Q: The target is flavodoxin from Bifidobacterium: MNKRKVVTYFSITGTTERAARLLVEAAGADVVPIEAQTPYSSADVDWRNKQSRCVAEHEDPALRPEIASAPNAGEYDVIFLGYPLWWEQAPNIIRSFLESQQWEGKTIIPFATSSSSISGSDGKHLHSSASDADWKEGRRITYRDTVQSLGRWIQQLGIE

The starting minibinder is: NEEEEFLKLYEQYQAAEKRVLELAEKGDEDSDKLNELFDLLDEASEELAEYENEYGIYGMLVN

The predicted pose of the binder on its target:
């Protein structure tokens, strides 16, 4: 049975996007980015600046940034969900996406990028935003991952 | 000071990572060059992790 698969992701400077494109090739999936209504600039992700947008979002965990475009989960059986780690969690826009969809009967597989930390890559912190989904344990994708290594991971997930 | 040292490491990490992204986008598959960059990123990432723990920023140098 052929599962309809999409890789969707939020990326600002290209790191998460690169990971997503490797995964698209490994999984044989469609690719559709999650795009914010107000795009993020480099200044917006400067955690050193307490006035930056990323810090403001961290300090207001209930904030839901508006989405300009994202995939329709209804078209897919398996959704790979990619994000950079912000303070060991997904950026709030990932919750905006999750909370805008119906997930019953669908599998969500997180993947994250980070400069060092793995914590938050499993996606468990996101389950409350899509409790009706069949969540698989996510992982960190690094710059050393390849189409082949990701293919082995996908086989281990048992998603057919 | 430690903050100054951290910022220099951070800039080195960002430069190497940007170069990786450029090579990937260009389709330049020179594996020796990529492996050199990966080694630099591994070394910098290990040192940065100690500072990231101290500053509470845990791996958020990439987007």
């Amino acid at each position: 049975m052929n599962k309809r698969k999409v890789v969707t992701y939020f990326s600002i400077t290209g790191t998460t996007e690169r990971a997503a494109r490797l995964l698209v090739e490994a999984a044989g999936a469609d690719v559709v980015p999650i795009e914010a209504q107000t795009p993020y600039s480099s200044a917006d992700v400067d955690w050193r600046n307490k006035q930056s947008r990323c810090v403001a979002e961290h300090e207001d965990p209930a904030l839901r940034p508006e989405i300009a475009s994202a995939p329709n989960a209804g078209e897919y059986d398996v959704i790979f969900l990619g994000y950079p780690l912000w303070w060991e969690q997904a950026p709030n826009i990932i919750r905006s996406f999750l909370e805008s969809q119906q997930w019953e009967g669908k599998t969500i597989i997180p993947f994250a990028t980070s400069s060092s930390s793995i914590s938050g890559s499993d996606g468990k912190h996101l389950h409350s935003s899509a409790s009706d989904a069949d969540w698989k344990e996510g992982r960190r994708i690094t710059y050393r991952d390849t189409v082949q290594s990701l293919g082995r991971w996908i086989q281990q997930l048992g998603i057919e | 000071n430690e903050e100054e040292e951290f910022l220099k490491l951070y800039e080195q990490y960002q430069a190497a990572e940007k170069r990786v992204l450029e090579l990937a986008e260009k389709g330049d598959e020179d594996s020796d060059k990529l492996n050199e960059l990966f080694d630099l990123l591994d070394e910098a990432s290990e040192e940065l992790a100690e500072y990231e723990n101290e500053y509470g920023i845990y791996g958020m140098l990439v987007n």

A: All structures here, and all verdicts on whether binding improves, weakens or holds, are computed rather than measured.

Q: What does the binder mutant E17K/M60E do?

A: Binder E17 hydrogen-bonds to target T15, and M60, in the binder's tail, rests against target W47, W86 and W87. The mutant is far inferior by the score, so the starting design remains the template. No reliable pose emerges. A charge among tryptophans may be costly, but either mutation could be responsible.

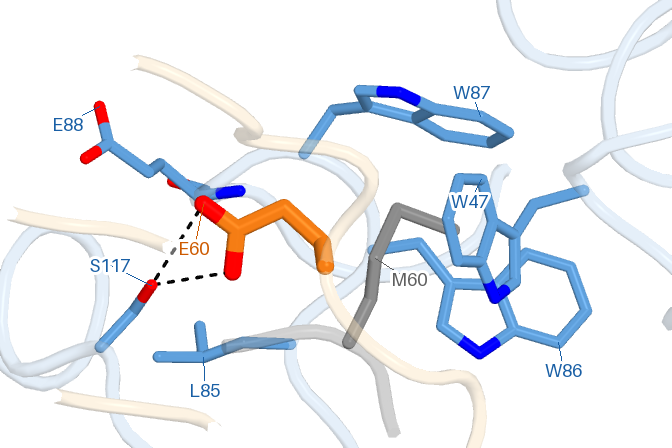
M60E near W47, W86 and W87, with the old side chain gray, the new one orange and target residues blue. In every panel, a dashed line is a polar contact in that particular model; only those that persist from model to model count as bonds in the text.

Q: What about A24E/G59V/N63G?

A: A24, in helix 1, grazes target R18. In the tail, G59 hydrogen-bonds to target S115 and S116, and N63 to S11–T13 and W86. This mutant scores as superior and becomes the template. The binder shifts: E24 forms a salt bridge with target R18, V59 meets target W47 and pairs backbones with W87, and G63 hydrogen-bonds to target S11 and G14–T16. Glycine may let the chain end settle there, though no mutation earns sole credit.

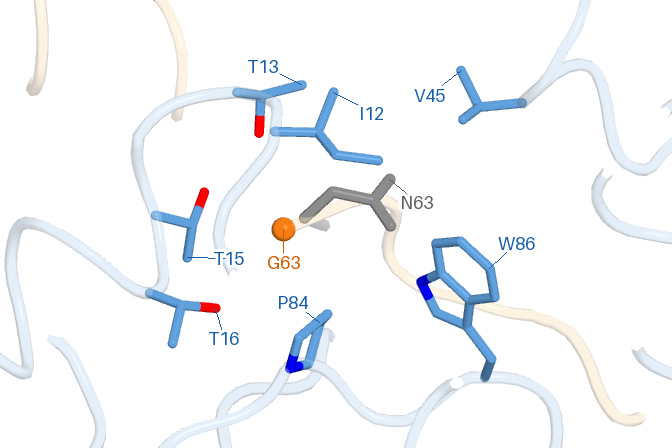
N63G beside target I12, T13, T15, T16 and W86.

Q: And L41I/G63A?

A: L41, in helix 2, lies against target Y143, while G63 makes those backbone bonds. The score is about level, and the template stays. I41 still meets Y143, and A63 keeps most of the bonds while touching target T15 and P84, so both modest changes seem tolerated.

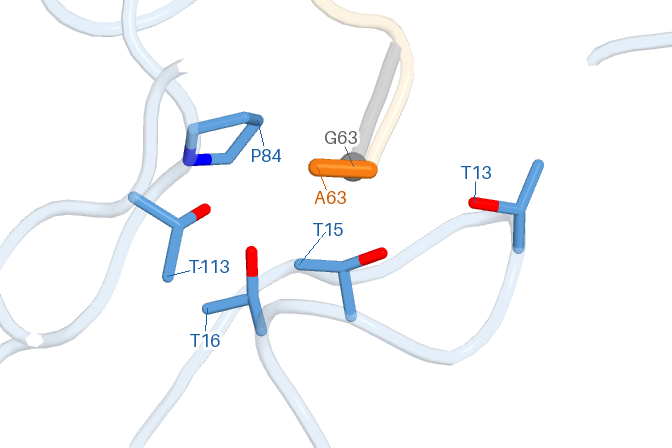
G63A beside target T15, T16 and P84.

Q: How does L21Q/F38D/L61T fare?

A: L21 contacts target G14 and R18, F38 target Y143, and L61 target T113 and S114. The result is inferior to the template. Q21 hydrogen-bonds to target T15 and T61 to target S115, but D38 hardly reaches Y143. The new polar bonds probably fail to repay the lost hydrophobic packing.

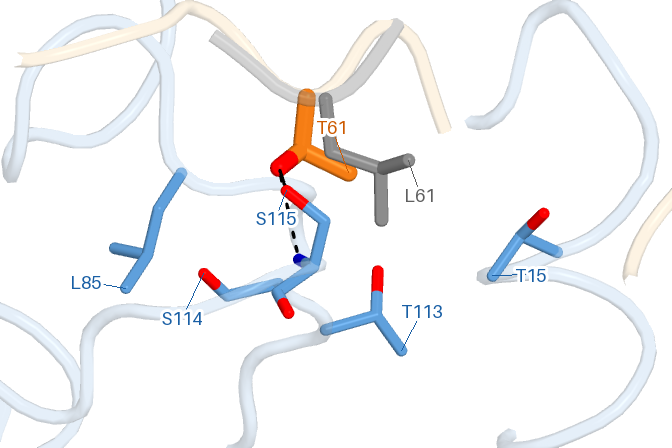
L61T near target T113, S114 and S115.

Q: What happens with L61F alone?

A: Besides its side-chain contacts, L61 bonds through its backbone to target L85 and W86. Phenylalanine is superior by the score and is carried forward. It keeps those interactions and adds target T15 and S115, suggesting that the ring fills this site more fully.

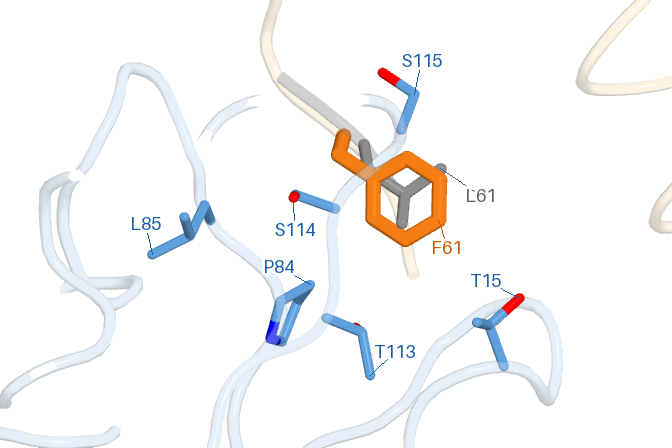
L61F among target T15, L85 and T113–S115.

Q: And L41Y/Y58R?

A: L41 leans on target Y143, and the tail's Y58 on target E88. The pair proves far inferior and is dropped. Both contacts persist, and R58 even gains a salt bridge to E88. Hydrogen bonds to target Y143 and S117 vanish elsewhere, but the contacts do not clearly explain so large a fall.

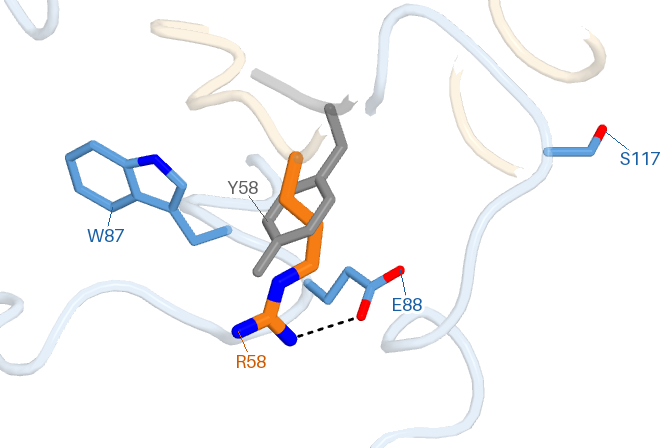
Y58R near target W87, E88 and S117.

Q: What comes of L41F/D42S?

A: Next to L41's contact with target Y143, binder D42 forms a salt bridge with target R144. By the score, the mutant is greatly inferior, and its placement is too uncertain to read. Both mutants with a ring at binder position 41 fare badly, hinting at crowding, but each carries another mutation.

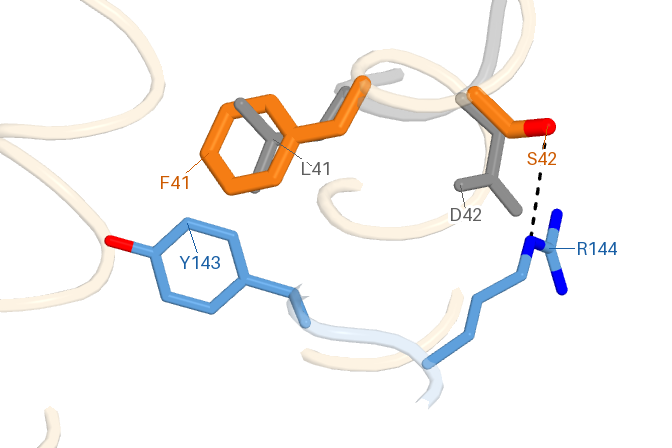
L41F/D42S beside target Y143 and R144.

Q: What about M60A/V62A?

A: M60 spans target V45, W47, C54, W86 and W87, while V62 touches target I12, T13 and V45. The alanines come out superior and join the template. A60 retains C54, W86 and W87, and A62 retains V45. Binder F6 regains target W47, and Y58 regains a backbone bond to W87. Smaller side chains may let the tail seat better.

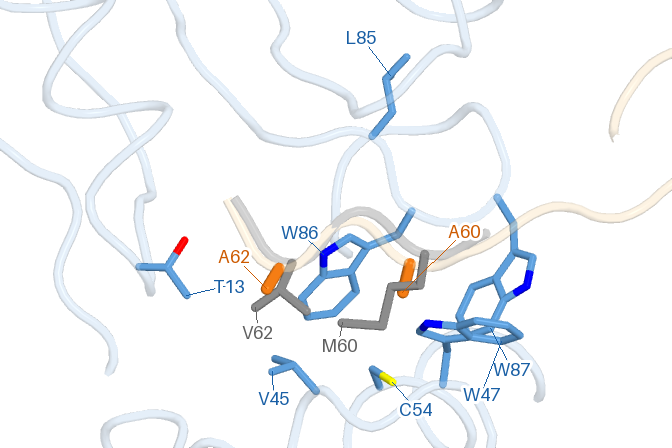
M60A/V62A among target V45, W47, C54, W86 and W87.

Q: How does E24R/A49V compare?

A: E24 pairs with target R18, and A49, in helix 2, just brushes target S116. It ranks as inferior. In a shifted pose, R24 pairs with the target's E17 and V49 meets S116, while binder Y10 and Y13 leave target S115. Reversing the charge beside R18 plausibly displaces the binder.

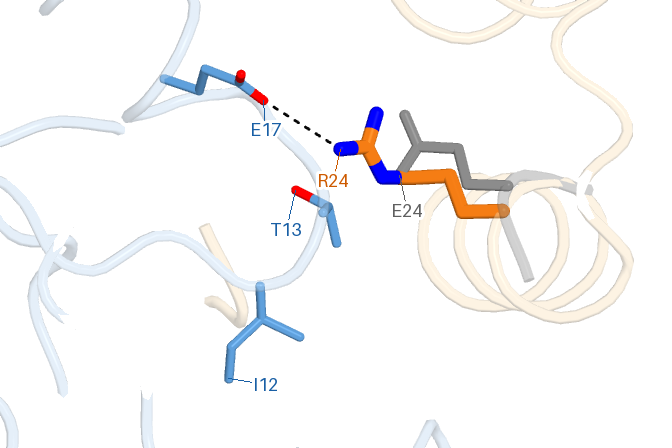
E24R near target I12, T13 and E17, with the old binder laid onto the new pose.

Q: And L7I/V59T?

A: Both binder residues contact target W47, and L7, in helix 1, also reaches target R48. The score puts this mutant far below the template. I7 nearly loses both partners, whereas T59 keeps valine's contacts. Poorer hydrophobic cover of W47 is a possible cause.

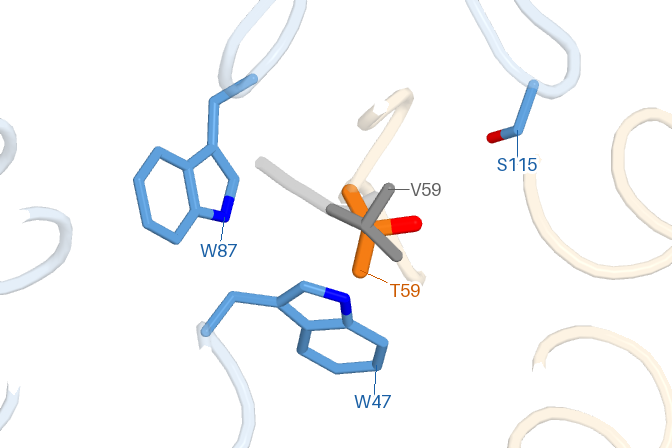
V59T near target W47, W87 and S115.

Q: What does L21E do?

A: L21, in helix 1, sits against target G14 and R18. Glutamate is far inferior. It only skims target T13–T15 and forms no salt bridge with R18, so this spot apparently favors nonpolar packing.

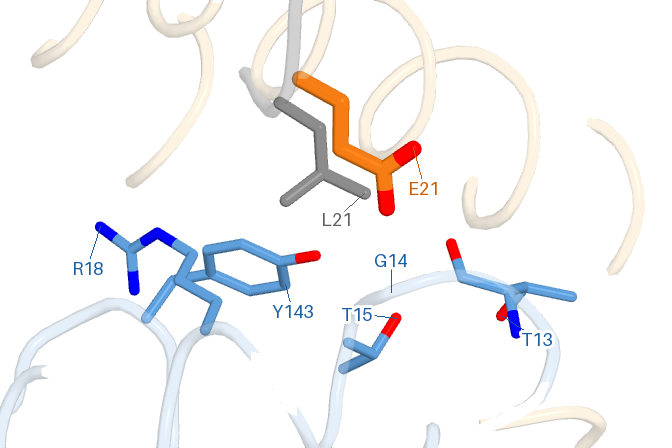
L21E near target T13–T15 and R18.

Q: And D42Q?

A: D42 holds its salt bridge to target R144. The score scarcely moves, and the template is kept. Q42 makes little contact with R144, suggesting that this bridge is dispensable.

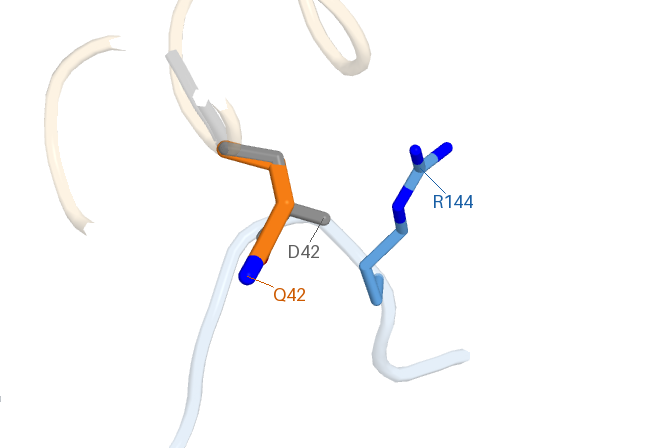
D42Q beside target R144.

Q: What happens with D39S/A60D?

A: D39, in helix 2, is another salt-bridge partner for target R144, and A60 nestles against target C54, W86 and W87. A far inferior score follows. S39 loses the bridge, D60 moves to target L85 and S117, and binder Y58 and V59 lose their backbone bonds to W87. As with M60E, the aromatic pocket may reject a charge, though neither mutation appears alone.

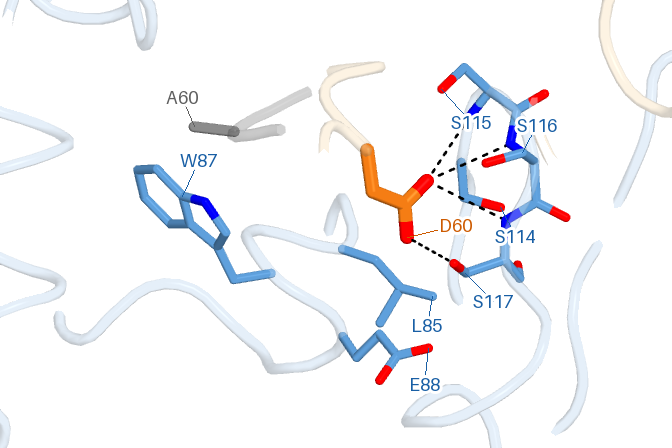
A60D near target L85, W87 and S117, with the old binder overlaid on the new pose.

Q: What about A49E/V59G?

A: A49 grazes target S116, and V59 covers target W47. This pair is inferior by a wide margin. E49 remains peripheral, while G59 keeps its backbone bond to target W87 but gives up W47, and binder F61 loses contacts too. Lost packing and a floppier tail are plausible reasons.

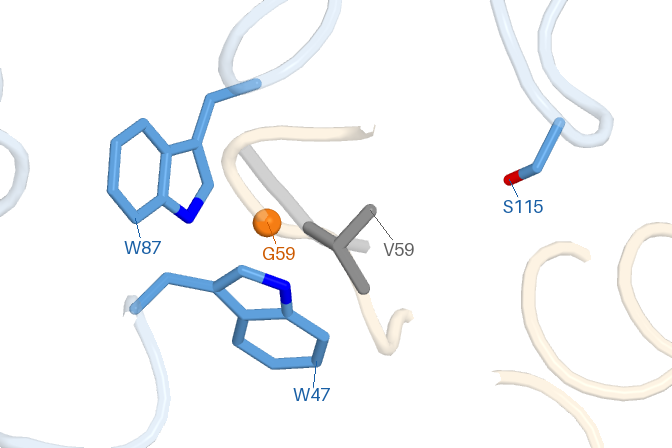
V59G near target W47, W87 and S115.

Q: How does E17F/D42E fare?

A: Binder E17, in helix 1, hydrogen-bonds to target T15 and Y143, and D42 pairs with target R144. Superior by the score, this mutant becomes the template. F17 lies against target T15, R18 and Y143, while E42 keeps the salt bridge and adds packing and a backbone bond to Y143. Either could help by enclosing that tyrosine.

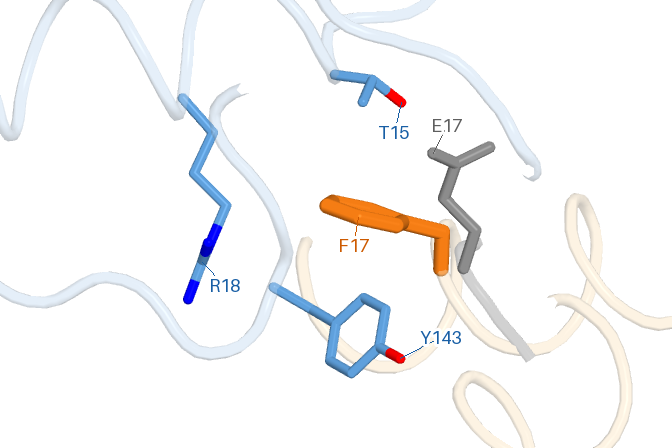
E17F among target T15, R18 and Y143.

Q: And F17E/F61D?

A: F17 has those three partners, and F61 touches target T15, P84 and T113–S115. The two designs score about equally, so the template stands. Binder E17 recovers its hydrogen bonds, and D61 keeps the backbone bonds while adding hydrogen bonds to target S115. Polar contacts may offset the lost rings in these hydroxyl-rich surroundings.

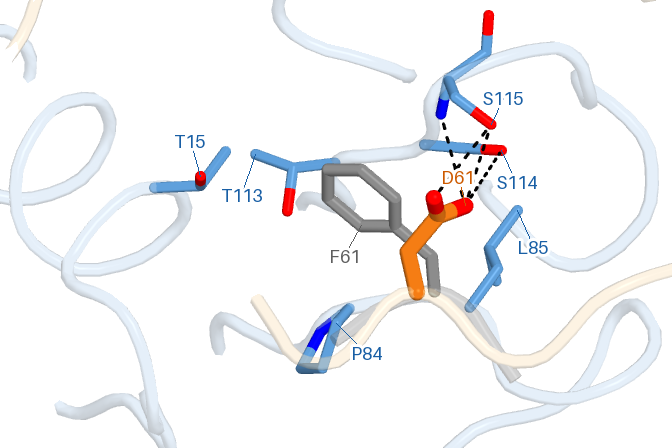
F61D among target T15, P84 and T113–S115.

Q: Which design is best overall?

A: The template carrying E17F/A24E/D42E/G59V/M60A/L61F/V62A/N63G, which is far superior to the start by the score and has a confidently predicted interface: NEEEEFLKLYEQYQAAFKRVLELEEKGDEDSDKLNELFDLLEEASEELAEYENEYGIYVAFAG

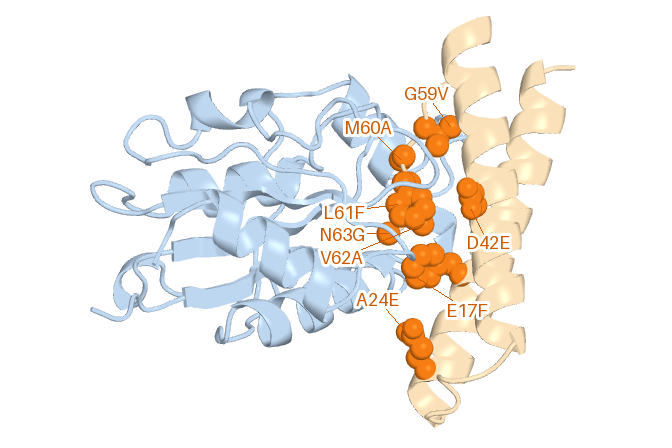
The final complex, with the target pale blue, the binder pale orange and side chains that differ from the start as orange spheres.

Q: What does this target want from a binder?

A: The predictions favor a tail whose backbone bonds to target L85–W87, S11 and T13–T16. That goes with valine at binder position 59 against target W47, and small residues at 60, 62 and 63. At 61, phenylalanine beats leucine, although aspartate is tolerated alongside F17E.

On the helices, they favor binder F6, L7 and Y10 around target W47, L21 against target G14 and R18, and F38 with leucine or isoleucine at 41 against target Y143. Binder E24 suits target R18, and F17 with E42 works well, though both positions accept alternatives.

The clearest thing to avoid is glutamate at binder position 21. Combined mutants also cast suspicion on acids at 60, rings at 41, arginine at 24, and glycine or threonine at 59. An added salt bridge is no guarantee of better predicted binding.